The target is a DUF3969 family protein from Hymenobacter.

Target sequence: MSAPFRLVLDASSYKQLVLALSEDASATFLQQPSDLPHHQKELLLSRHQAEAILDALEDLLCIKGITNGEINAYGMWLEPLINLINEPLQD

Starting binder sequence: SEKGRLRRERIIRYMRRIAERVPELRDLIEEYERRVAKVSEDDEEELERIFREIYRRFVQKYEEVRREYQALQ

The two are predicted to dock like this:
Amino acid sequence: MSAPFRLVLDASSYKQLVLALSEDASATFLQQPSDLPHHQKELLLSRHQAEAILDALEDLLCIKGITNGEINAYGMWLEPLINLINEPLQD
Amino acid sequence: SEKGRLRRERIIRYMRRIAERVPELRDLIEEYERRVAKVSEDDEEELERIFREIYRRFVQKYEEVRREYQALQ
Repeated sequence: MSAPFRLVLDASSYKQLVLALSEDASATFLQQPSDLPHHQKELLLSRHQAEAILDALEDLLCIKGITNGEINAYGMWLEPLINLINEPLQD
Repeated sequence: SEKGRLRRERIIRYMRRIAERVPELRDLIEEYERRVAKVSEDDEEELERIFREIYRRFVQKYEEVRREYQALQ
């Protein structure tokens, strides 16, 4: 039994995460969050699932988040999500 | 510039992490590192030119690999 990774996002960030990964077949586990007070969403994930989200977001940043060698608005939108997920995975 | 160097290093870090998962991209990252090592850190124009060439080829190869996996489905 492994402890789940608890990811808490405000509703707008959750909505952005779902939209960003909508074409990623490996991210279907995002579809059942729990509702928390203050317009927040909770995802209980395995470490493997959290790493898959991080991997997919980093792929998106690299492939779609850069225009003419600069991080574009989409990339700058993705980076806070990447940081939110990456921080718990470090420990 | 310092800003340009930090931007390139940040993007290369993402690319390197992808290459750990997608072995077909590893040669491009190694090529980038070899070519940058031969250029003065003050030669911003050359460093940027190398970076943009490698990035373009990286994206092209990533999309080629992804399509090959989809074609096998």

Every structure here is predicted, and every outcome is a computed judgement of the modelled interface, not a measurement.

The first variant, R66K, is superior to the starting design by the score. Neither arginine nor lysine at this position in the binder's third helix makes a steady contact with the target, and the positive charge is conserved, so the contacts do not explain the gain. The variant becomes the current lead.

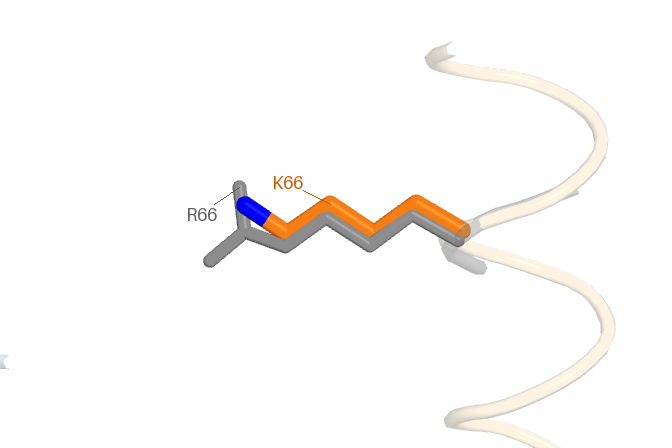
R66K, with the old side chain in gray and the new one in orange; target residues, blue in the close-ups, are too distant to be drawn here. These views use one predicted model apiece and draw its polar contacts as dashes; the description keeps to bonds found in a majority of the models.

I18V, in the first helix, makes predicted binding much weaker. The binder's Ile18 rests against target Asp59 and Cys62, whereas valine, one carbon smaller, only grazes these and Glu58. Binder Met15 and Phe58 also lose contact with Cys62, and Arg10 with target Ile71, suggesting that the packing loosens beyond the substituted site. The current lead keeps its isoleucine.

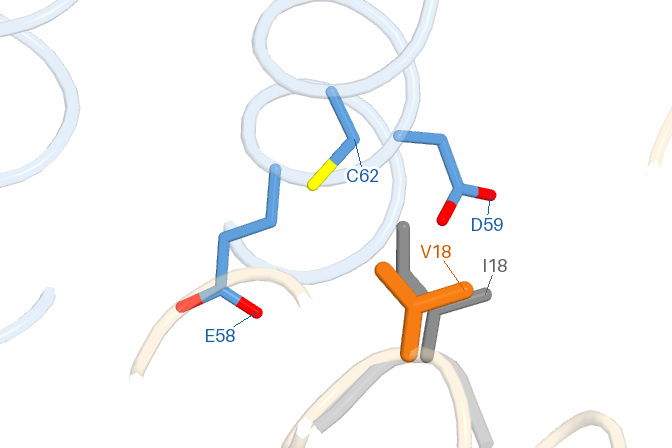
I18V beside target Glu58, Asp59 and Cys62.

Y62R is expected to hurt severely. From the third helix, binder Tyr62 hydrogen-bonds to target Asp59 and lies against both that residue and Ile63. Arginine could in principle pair with the aspartate, but the variant has no reliably predicted binding arrangement. A flexible, charged chain is probably a poor substitute for a ring that covers a hydrophobic neighbour while positioning a hydroxyl group.

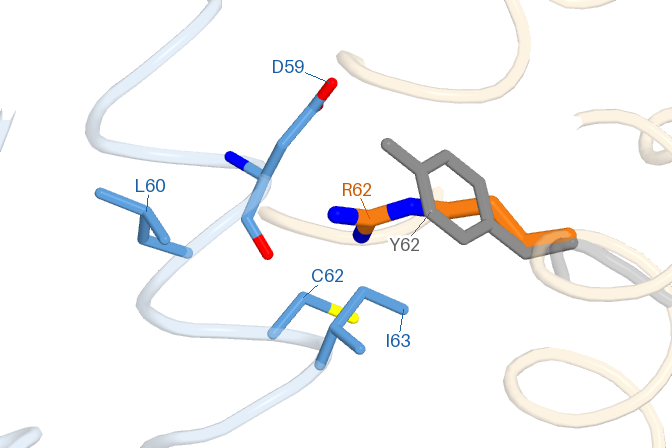
Y62R laid onto the earlier design's pose, with target Asp59, Leu60, Cys62 and Ile63.

One helical turn away, V59Y is far inferior by the score. Binder Val59 makes a compact hydrophobic contact with target Ile63, and with tyrosine in its place the complex can no longer be modelled with confidence. The larger ring may simply not fit between the helices.

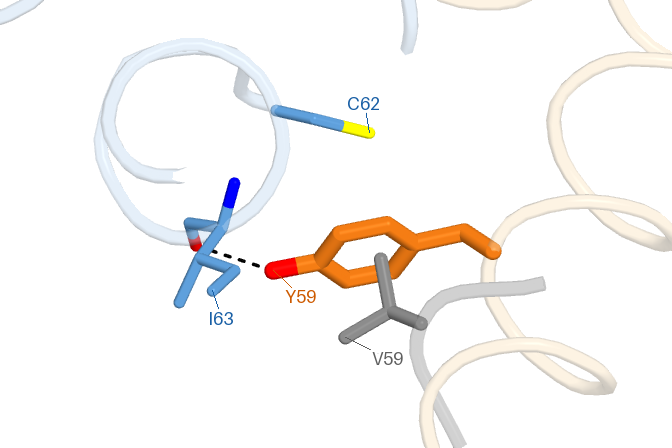
V59Y next to target Cys62 and Ile63.

M15Q is predicted to be very harmful. Methionine at this first-helix position lies against target Cys62, and so does glutamine, so no lost contact accounts for the result. A plausible inference is that the polar amide is poorly suited to a site that methionine fills with a nonpolar chain of similar length.

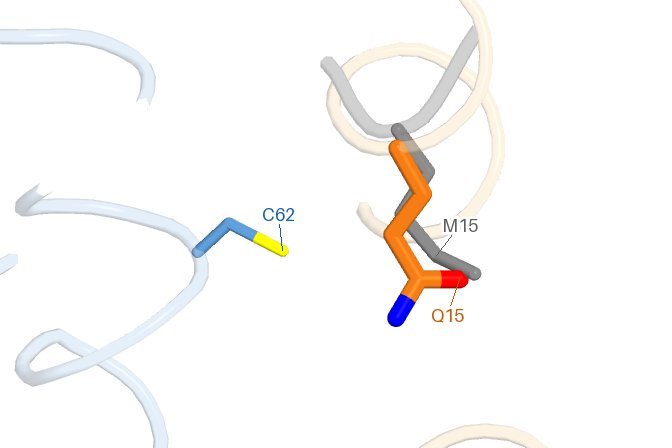
M15Q with target Cys62.

Predicted binding is also much weaker with R10W. Binder Arg10, in the first helix, forms a salt bridge with target Glu79 and touches Ile71, while the tryptophan variant yields no dependable placement on the target. Its bulky double ring may be hard to accommodate while still offering Glu79 a polar partner.

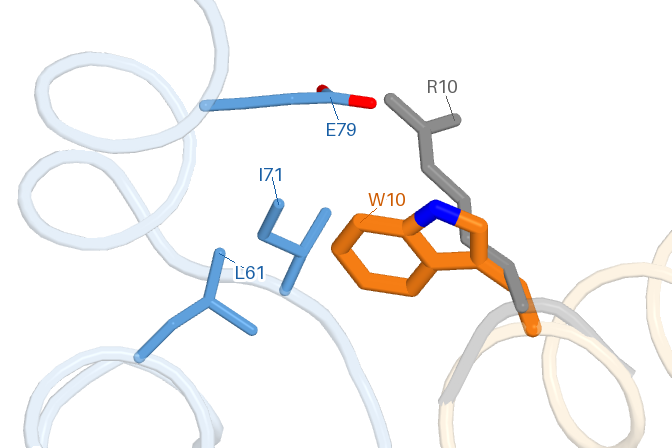
R10W among target Leu61, Ile71 and Glu79.

R21M is expected to hurt badly. Farther along the first helix, binder Arg21 forms salt bridges with target Asp55 and Asp59, and it also lies against Asp55 and hydrogen-bonds to its backbone. Methionine keeps a long side chain but cannot supply the charge or that hydrogen bond, and the model finds no convincing complex. Length alone appears insufficient here.

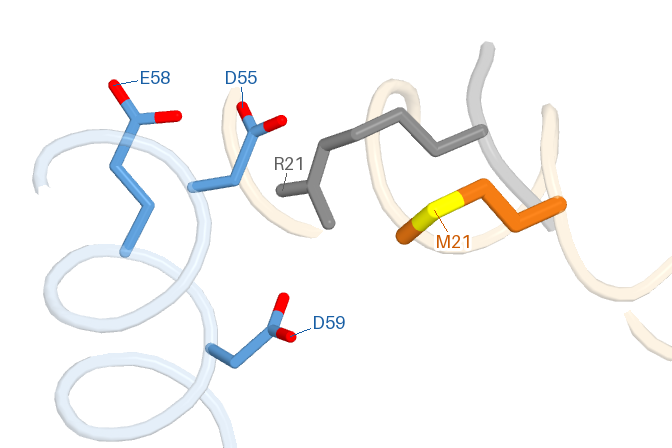
R21M facing target Asp55, Glu58 and Asp59.

Reversing the same charge with R21E is likewise predicted to be very harmful. Glutamate would put a carboxylate beside the two target aspartates that arginine bridges, and again the binder's position is uncertain. Together, the neutral and acidic replacements suggest that this patch needs a positive partner. The current lead still carries only R66K.

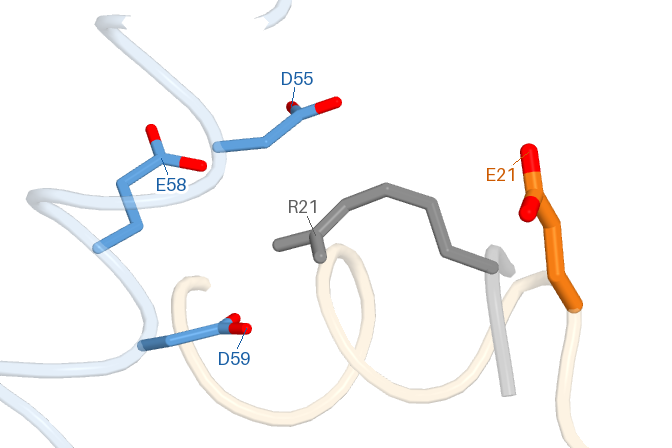
R21E laid onto the earlier design's pose, with target Asp55, Glu58 and Asp59.

Y55H, in the third helix, is expected to help. Like tyrosine, the smaller histidine hydrogen-bonds to the backbone of target Cys62 and rests on Ile66, so the differences lie elsewhere. Binder Tyr14 gains contact with Cys62 and Phe51 with Gly69, while binder Glu48 approaches the similarly charged target Glu70. Binder Met15 and Phe58 lose contact with Cys62, as does Arg10 with Ile71.

The smaller ring may let the binder settle differently while preserving the hydrogen bond, although these mixed changes single out no cause. R66K/Y55H becomes the current lead.

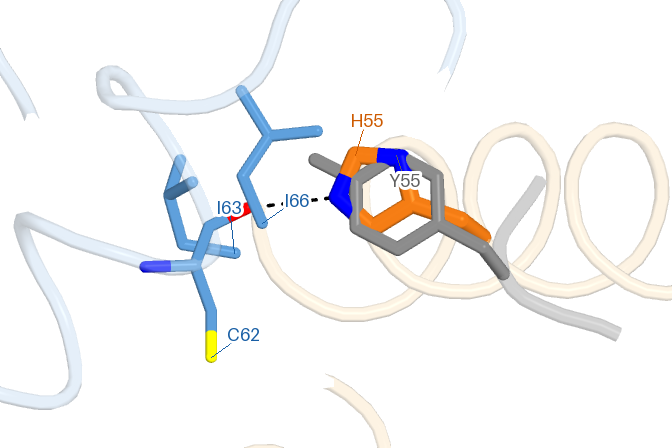
Y55H beside target Cys62, Ile63 and Ile66.

Made on this new background, I18V gives stronger predicted binding. Valine now sits against target Asp59 and Cys62 just as isoleucine does, and the only loss is the contact of binder Tyr14 with Cys62.

The same substitution was very harmful in the prediction with Tyr55, and the two backgrounds differ only at that binder position. Histidine may therefore seat the binder so that a shorter side chain can reach the target. A substitution's predicted value can thus depend on a residue in another helix. R66K/Y55H/I18V is now the current lead.

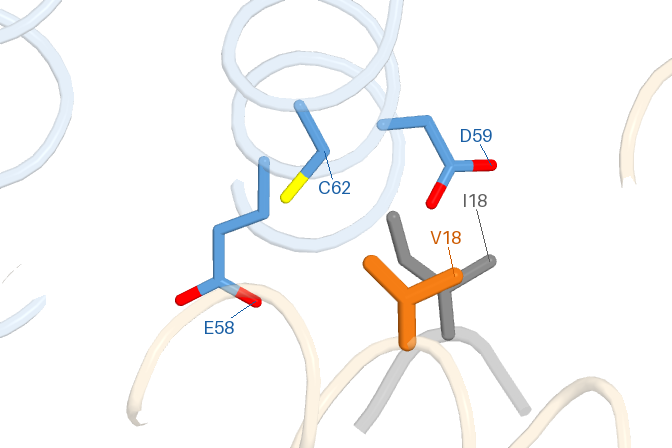
I18V in the binder carrying His55, with target Glu58, Asp59 and Cys62.

Y69R leaves predicted binding about the same. Neither residue at this position, late in the third helix, contacts the target steadily. Elsewhere, binder Arg21 gains a salt bridge with target Glu58, and binder Glu48 is no longer close to target Glu70. Both changes look electrostatically favorable, yet they bring no clear benefit, and the substitution is not kept.

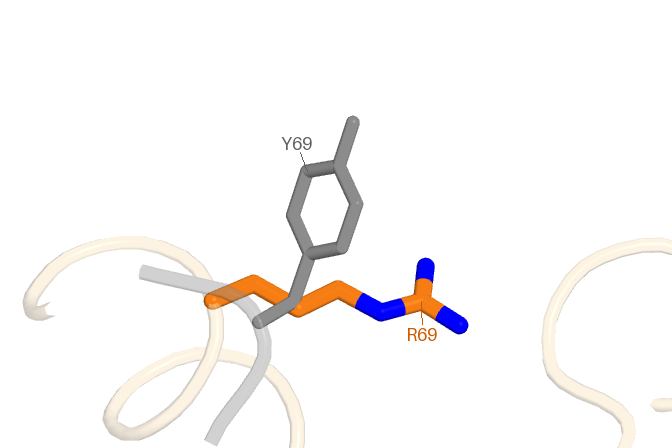
Y69R, with no target residue near enough to be drawn.

F51L is predicted to be harmless, though no improvement. The third-helix Phe51 lies against Gly69 in a target loop, which the smaller leucine only brushes. Binder Phe58 gains contact with target Cys62, Tyr14 loses contact with target Glu58, and Glu48 is no longer near target Glu70. The ring's contact with the glycine seems dispensable, but the current lead is unchanged.

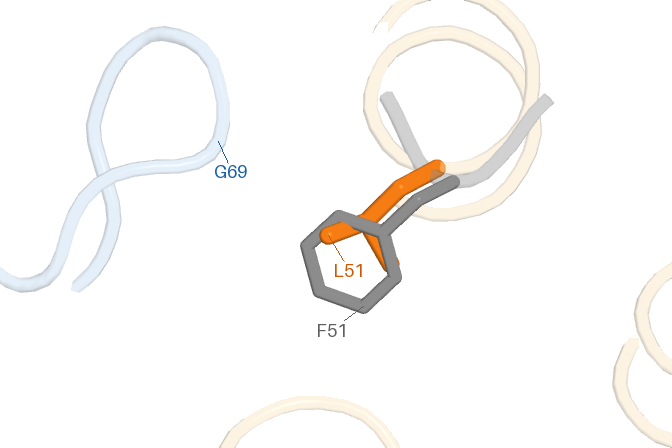
F51L near target Gly69.

By the score, E63R is level with the current lead. Glutamate and arginine at this third-helix position each make only marginal contact with target Ile63. Even a charge reversal seems to matter little at the edge of the interface, in contrast to binder position 21, and it is not carried forward.

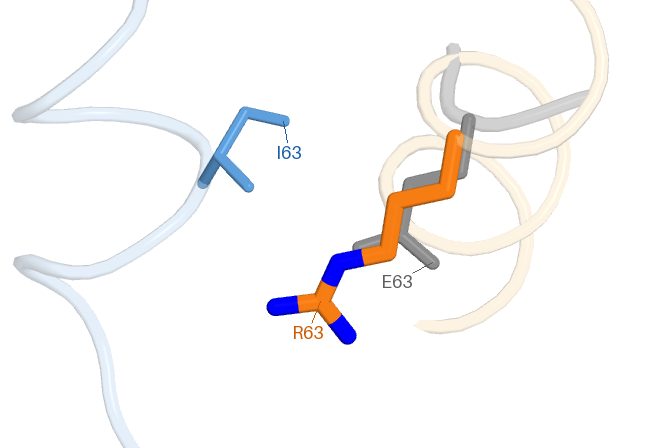
E63R near target Ile63.

R10Y is expected neither to help nor to hurt. Tyrosine trades the arginine's salt bridge with target Glu79 for a hydrogen bond, and its ring lies against Glu79 and Ile71. Binder Tyr14 meanwhile loses its own hydrogen bond to Glu79.

Positive charge therefore appears optional at binder position 10, and an aromatic ring is acceptable. Tyrosine may serve Glu79 better than tryptophan because of its shape and terminal hydroxyl, although the two are tested on different backgrounds. Arg10 stays in the current lead.

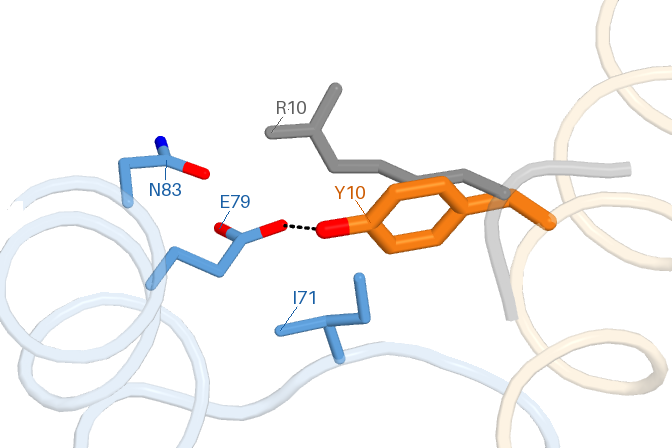
R10Y among target Ile71, Glu79 and Asn83.

With H55T, predicted binding is weaker. Binder His55 hydrogen-bonds to the backbone of target Cys62 and touches Ile66, but threonine makes no steady contact. Binder Val18 also loses contact with Cys62, and Phe58 with Ile63. Since tyrosine and histidine both reach the target backbone, threonine is probably too short, and the benefit of a smaller residue has a limit. Histidine is retained.

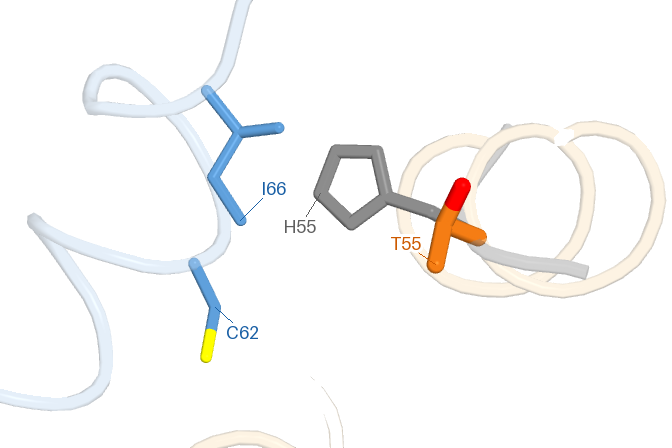
H55T with target Cys62 and Ile66.

M15Y is far inferior by the score. In the current lead, binder Met15 again lies against target Cys62; tyrosine keeps this contact and adds one with Ile66. However, binder His55 loses its hydrogen bond to the Cys62 backbone, and Phe58 loses contact with Ile63. The ring may crowd these neighbours, at a cost greater than its extra contact repays. Taken with the glutamine result, this suggests that the site prefers a slender, nonpolar side chain.

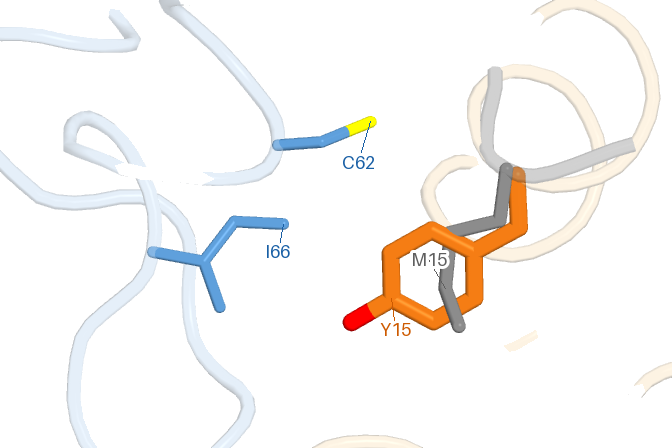
M15Y beside target Cys62 and Ile66.

The best design overall is R66K/Y55H/I18V. It is far superior to the starting design by the score, and its interface is predicted with confidence.

Final binder sequence: SEKGRLRRERIIRYMRRVAERVPELRDLIEEYERRVAKVSEDDEEELERIFREIHRRFVQKYEEVKREYQALQ

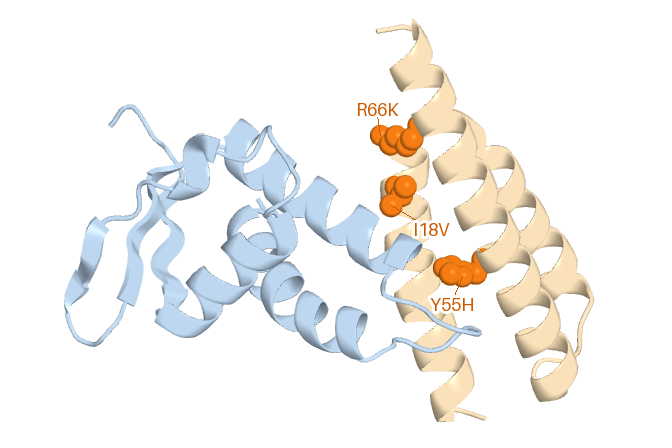
The whole final complex, with the target in pale blue, the binder in pale orange and the side chains that differ from the start as orange spheres.

For this target, the predictions favor a binder whose first and third helices cover the nonpolar surface around Cys62, Ile63 and Ile66 while supplying partners for the surrounding acids. On the binder, they favor methionine at 15, compact valine at 59, tyrosine at 62 and a ring at 55 that can hydrogen-bond to the target backbone, preferably histidine. Valine is favored at 18 alongside His55, but isoleucine alongside Tyr55. Binder position 21 calls for arginine's positive charge against target Asp55 and Asp59, while position 10 accepts arginine or tyrosine as a partner for target Glu79.

Binder Arg7, Ile11, Tyr14, Arg17, Arg52 and Phe58 also contact the target but are never varied, so their requirements remain untested. Positions 51, 63 and 69 tolerate the replacements tried, and lysine is favored at 66 for no evident structural reason. The predictions argue against removing or reversing the charge at 21, placing a polar amide at 15, introducing bulky rings at 15 or 59, using tryptophan at 10 or arginine at 62, and shortening residue 55 until it no longer reaches the target.